Student: The target is a DUF2188 domain-containing protein from Saccharopolyspora.

Target sequence: MFEPVARWFAGVSDWHPLALYEIVLERNGPKWQVTYLMHGEQHARIGFESEADARRDVEYLMSRGPAGEQWHEAYPDR

Starting minibinder: MRVVEIEKEEFFRFLRNFFPEAMIERLRRHEFELGDPDNPVRVKQARGSDTATLEIPDGASSYLVKSLIEFVESR

This is the structural model for those sequences.
């Protein structure tokens, strides 16, 4: 079962998860995946064989992200 | 389930209606899934090929996947 490890959001939102764009990094044993959502509905996902490859892809996407928006990492659960 | 081959340029032009260009650029470099995790369309791409292979499940309910099916059928 894939479990979330990190989450980022961008766009008009008072708080997560109502953001226009969201990226979720998830892990299932040795497998990693990145899920991309728009308005919490449309999604695509890409699988990776390591955390490093998955995080590199997320960083690339965030550096090239939707025009006029900054990405924010969601705070860890306490 | 049905399997469809489609030109990459045509397919990714369609996807621009649903995803921002930055995401399209990432999707072009990988095999990926679209729609609901429980019943996804699987997209397979060989390096150097001009076509992608779409594995489209039966009974898909996602707007994205229904739109994709209509697009594929209208080619």
């Amino acid at each position: 079962m894939f479990e979330p490890v990190a989450r980022w959001f961008a766009g008009v939102s008072d708080w997560h998860p109502l953001a226009l764009y969201e990226i979720v990094l998830e892990r299932n044993g040795p497998k990693w995946q990145v899920t991309y959502l728009m308005h919490g509905e449309q999604h695509a996902r890409i699988g990776f064989e390591s955390e490093a490859d998955a995080r590199r892809d997320v960083e690339y996407l965030m550096s090239r992200g939707p025009a006029g928006e900054q990405w924010h990492e969601a705070y860890p659960d306490r | 389930m049905r399997v469809v081959e489609i030109e990459k340029e045509e397919f990714f032009r369609f996807l621009r209606n649903f995803f921002p260009e930055a995401m399209i650029e990432r999707l072009r470099r990988h095999e990926f899934e679209l729609g609901d995790p429980d019943n996804p369309v699987r997209v397979k791409q060989a390096r150097g090929s001009d076509t992608a292979t779409l594995e489209i499940p039966d009974g898909a309910s996602s707007y994205l996947v229904k739109s994709l099916i209509e697009f594929v059928e209208s080619r």

All structures and binding effects discussed here are computed predictions, not laboratory measurements.

What does F18V/L27A/E31A do to the binder?

Tutor: Predicted affinity falls sharply, and no reliable binding arrangement emerges. Originally, binder F18 in helix 1 rests on target Q42, L27 in helix 2 covers target A44 and I46, and loop residue E31 grazes I46. Smaller side chains may bury too little surface, but their effects cannot be separated.

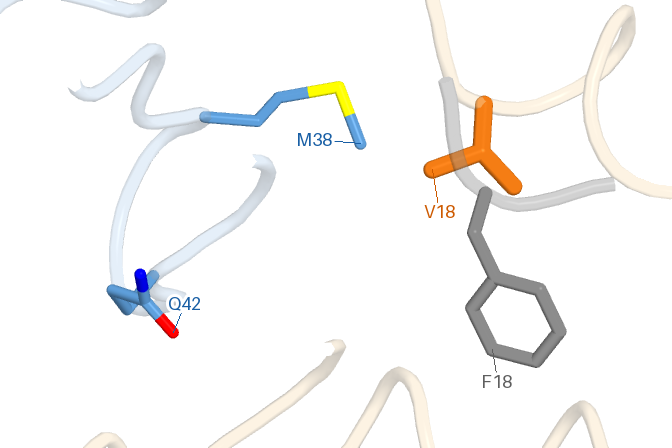
F18V is shown with the old side chain gray, the new one orange, and target M38 and Q42 blue. Only one of the repeated predictions is pictured each time, with dashes for its possible hydrogen bonds; some don't hold up in repeat predictions, and the text doesn't count them.

Student: What about L27Q/F32H/P37Y, again from the start?

Tutor: Predicted binding is reduced. Binder Q27 loses target I46, and H32 stays peripheral. The loop's new Y37 reaches target T35 and hydrogen-bonds to target E26, but contacts with target Y21 and F48 disappear elsewhere, perhaps outweighing those gains.

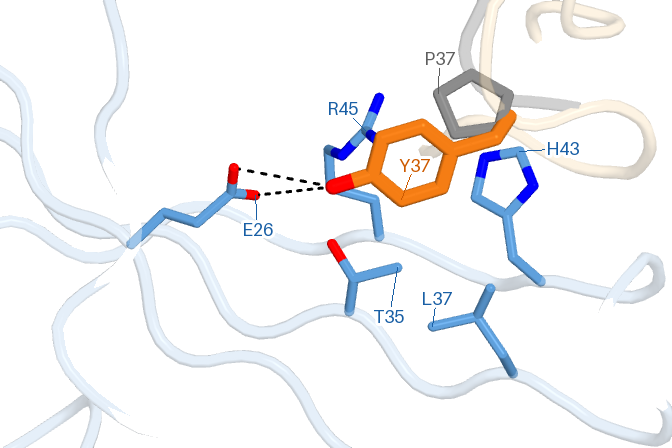
P37Y appears near target E26, T35 and R45, with the old binder overlaid on the new pose.

Student: And F19L/P20W/F32H?

Tutor: Predicted affinity falls steeply, leaving no dependable pose. In the starting loop, binder F19 and P20 cover target Y21, Y36, H43 and A44. Swapping rigid proline for bulky tryptophan could disturb that fit, though this variant isolates no mutation.

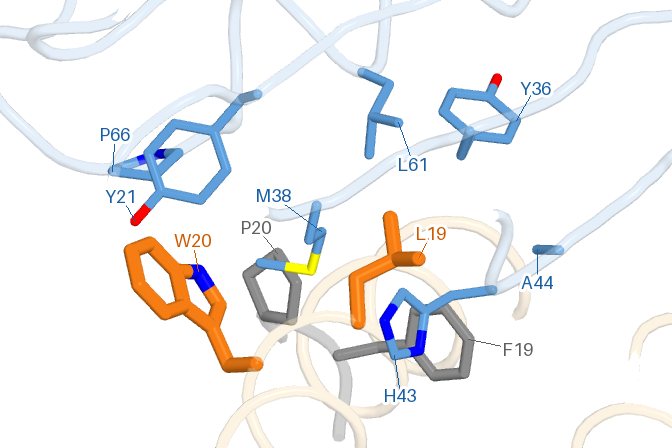
F19L and P20W are shown with target Y21, Y36, H43 and A44.

Student: How does H30N fare alone?

Tutor: It reduces predicted binding. The binder's loop histidine lies against target I46 and F48, whereas asparagine reaches only I46. A ring probably covers this hydrophobic patch better than a small amide.

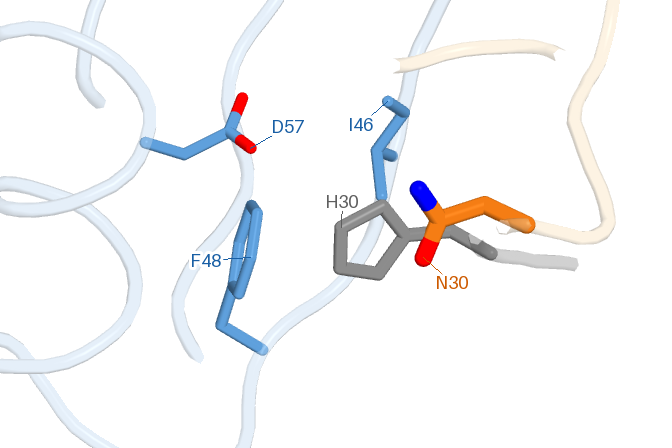
H30N sits beside target I46, F48 and D57.

Student: What happens with R26V?

Tutor: Predicted affinity rises, making this the best design so far. In helix 2, valine retains arginine's contacts with target D57, Y60 and L61, while binder R29 takes over the salt bridge to D57. Binder E25 also gains contact with Y60. A compact hydrophobic residue seems to suit this largely nonpolar spot, with a neighbour supplying the charge.

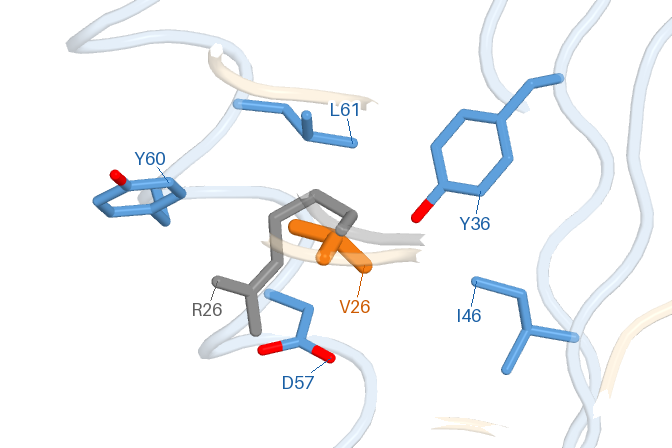
R26V faces target D57, Y60 and L61.

Student: Building on R26V, what does V26I/E31Q/G35T do?

Tutor: Predicted binding is essentially unchanged, so valine stays. Isoleucine meets the same target residues, and binder Q31 remains marginal. Binder T35 keeps the backbone hydrogen bond with target H43 but loses the one to Q42.

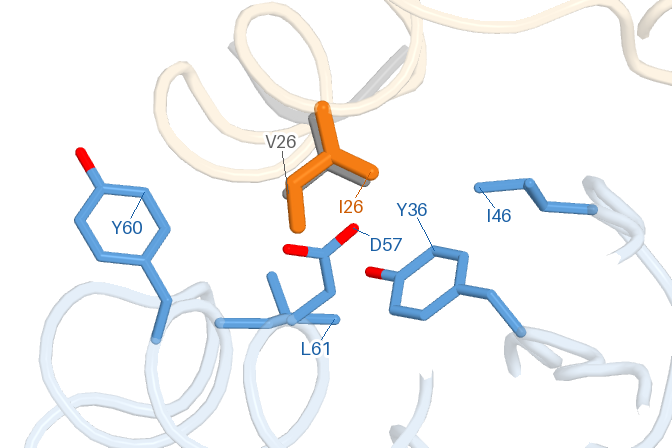
V26I is drawn against target D57, Y60 and L61.

Student: And E33D?

Tutor: Predicted affinity holds about level. In binder strand 2, the shorter aspartate loses the packing and salt bridge with target R45 but preserves their backbone hydrogen bond. The salt bridge therefore looks dispensable.

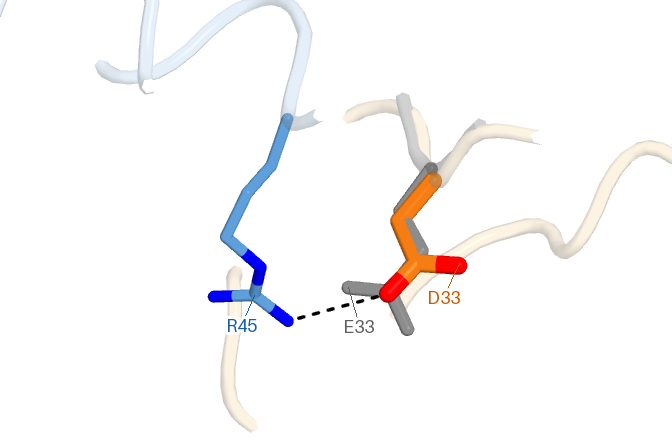
E33D lies alongside target R45.

Student: What comes of A22L/L27F/E33N?

Tutor: Predicted binding is reduced. Binder L22 adds target G65 to its R64 contact, F27 trades target I46 for Y36 and A44, and N33 keeps only the backbone bond to target R45. Since E33D tolerates that same loss, the bulkier helix residues are likelier causes.

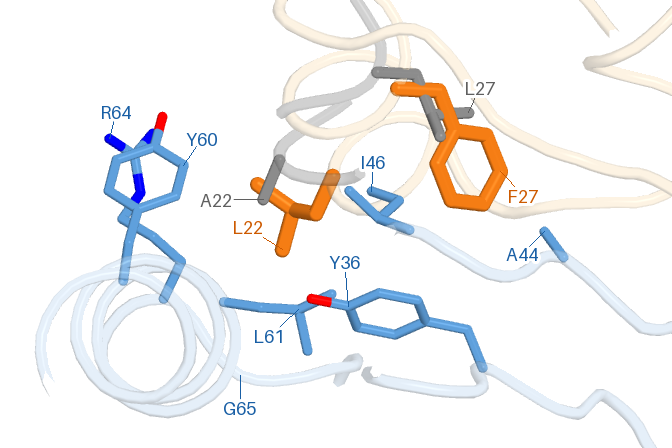
A22L and L27F appear with target Y36, A44, I46, R64 and G65.

Student: How about F18L?

Tutor: There is little change in predicted binding. In the best design so far, binder F18 only skims target M38 and H43, as does leucine, so the ring seems unnecessary.

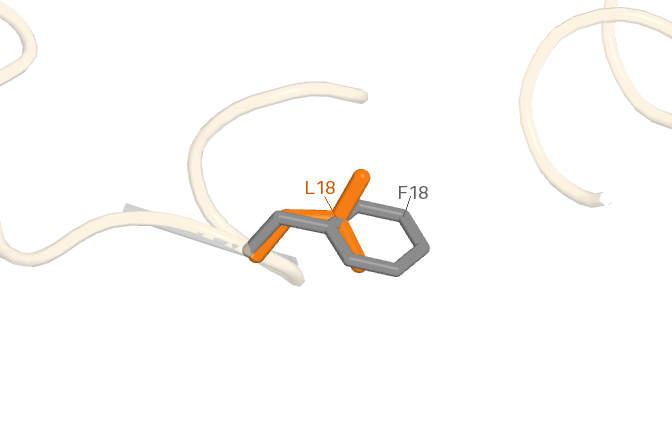
F18L is shown with no target residue close enough to draw.

Student: And L64W, in helix 3?

Tutor: Predicted affinity stays about the same. Both side chains lean on target H43, and the larger ring finds no additional partner.

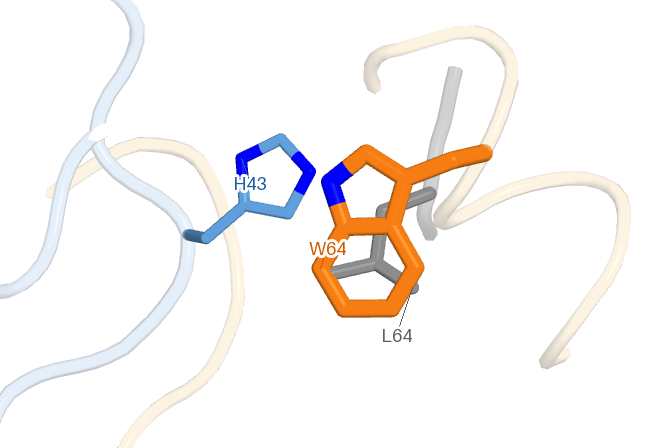
L64W sits next to target H43.

Student: What does D36H do?

Tutor: It leaves predicted binding roughly unchanged. The loop aspartate has no stable partner, and histidine merely brushes target R45. Binder G35 switches a backbone hydrogen bond from target Q42 to R45, apparently an even trade.

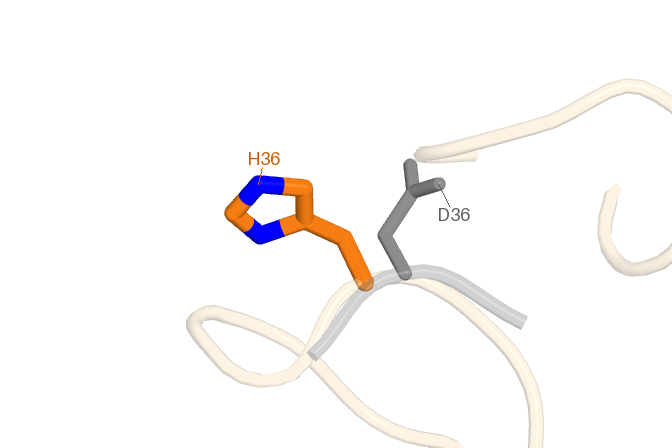
D36H appears with no target residue in drawing range.

Student: What about L27Q by itself?

Tutor: Predicted affinity falls. Leucine nestles against target I46, while glutamine loses it and scarcely reaches A44. This isolates position 27 and suggests that a polar amide is a poor cover for that nonpolar surface.

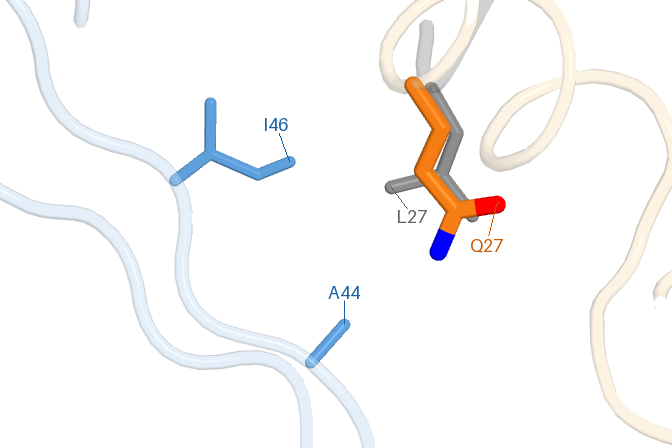
L27Q is shown beside target A44 and I46.

Student: And E33F/D36M/L64M?

Tutor: Predicted binding hardly moves. Binder F33 cannot form a salt bridge, yet still lies along target R45 and keeps the backbone bond. Binder M36 finds no lasting contact, and M64 loosens its touch on target H43.

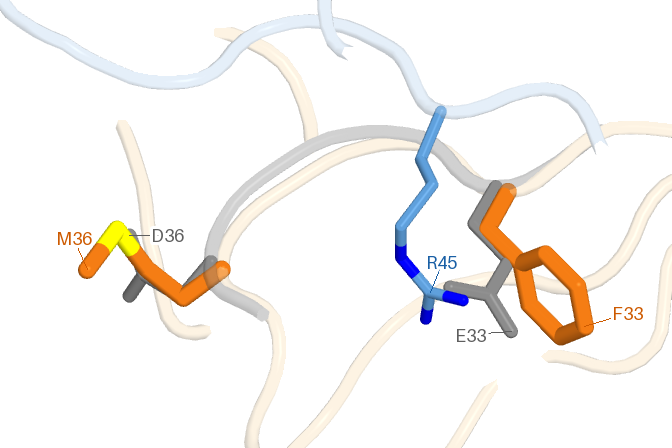
E33F and D36M are drawn with target R45.

Student: How does F32Y compare?

Tutor: Predicted affinity is much the same. Either ring on binder strand 2 only grazes target R45 and I46, so the added hydroxyl seems to have little to do.

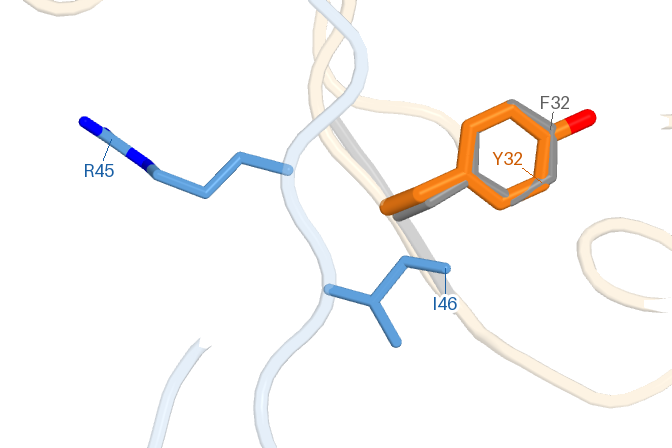
F32Y appears near target R45 and I46.

Student: What about E25F/F32Q/E33D?

Tutor: Predicted binding is effectively unchanged. Binder F25 still rests on target Y60, without glutamate's hydrogen bond. Binder Q32 stays peripheral, and D33 retains the backbone bond to target R45. The best design so far still carries only R26V.

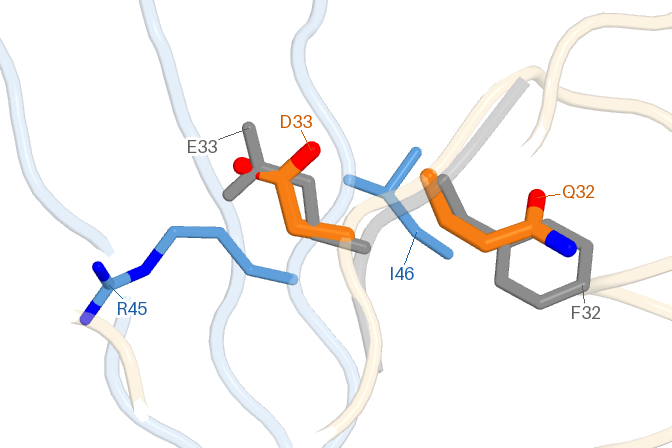
E33D and F32Q are shown with target R45 and I46.

Student: And M23L?

Tutor: Predicted binding is improved, and the mutation is kept. Like methionine, this helix 2 leucine contacts target Y36 and L61. Binder F19 now reaches target M38, and binder L27 and L34 regain target A44, although binder L64 loses target H43. The branched, less flexible side chain may seat the helix more snugly.

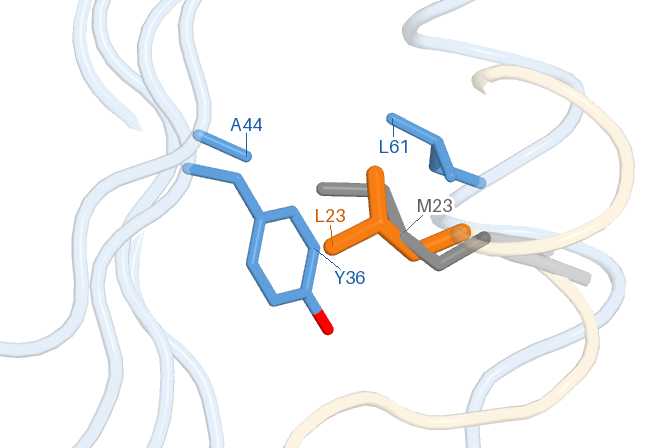
M23L lies among target Y36, A44 and L61.

Student: With R26V/M23L in place, what does F19L/A22P/D36G do?

Tutor: Predicted affinity rises, so all three carry forward. Binder L19 keeps target H43 but loses M38 and A44, P22 meets target R64 as alanine does, and G36 brushes target Q42. These contacts don't explain the gain. Proline might stiffen the start of helix 2, but no mutation can take individual credit.

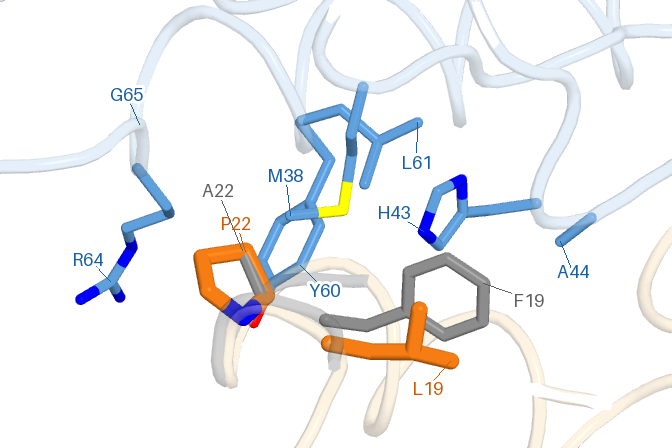
F19L and A22P appear with target M38, H43, A44 and R64.

Student: What about adding E31K?

Tutor: Predicted binding is about unchanged, and the mutation is not kept. Either loop residue only skims target I46 and G47, which may be why reversing the charge matters little.

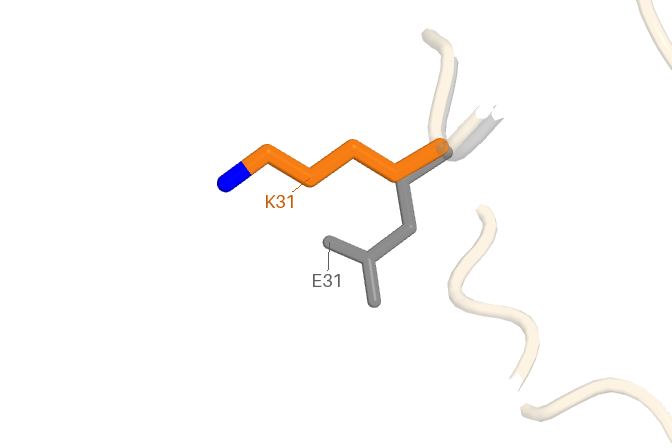
E31K is shown with no target residue near enough to include.

Student: Which design is best overall?

Tutor: The one carrying F19L/A22P/M23L/R26V/D36G. Its predicted binding is greatly improved over the start, and its interface is modelled with confidence.

Final sequence: MRVVEIEKEEFFRFLRNFLPEPLIEVLRRHEFELGGPDNPVRVKQARGSDTATLEIPDGASSYLVKSLIEFVESR

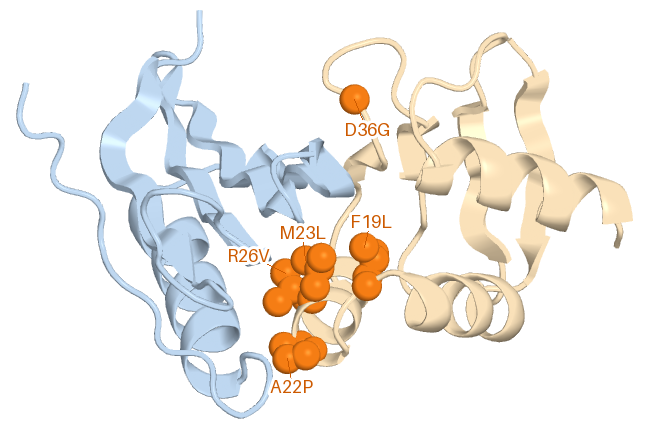
The whole complex shows the target in pale blue and the binder in pale orange, with mutated side chains as orange spheres.

Student: What does this target want from a binder?

Tutor: The predictions favor an aliphatic face on helix 2: leucine at 23 against target Y36 and L61, valine or isoleucine at 26 against target D57, Y60 and L61, and leucine at 27 over target A44 and I46. Beside these, binder R29 pairs with target D57, and the ring of binder H30 covers target I46 and F48.

Binder positions 33 and 35 hydrogen-bond to the backbone of target R45 and H43, and tolerate other side chains, as do peripheral positions 31, 32 and 36. Binder P20 rests on target Y36 and M38, while L19, P22 and G36 are supported only as a group.

The predictions argue against arginine at 26, glutamine at 27 and asparagine at 30. Alanine or phenylalanine at 27 and tryptophan at 20 also look worth avoiding, though that evidence comes only from combined mutations.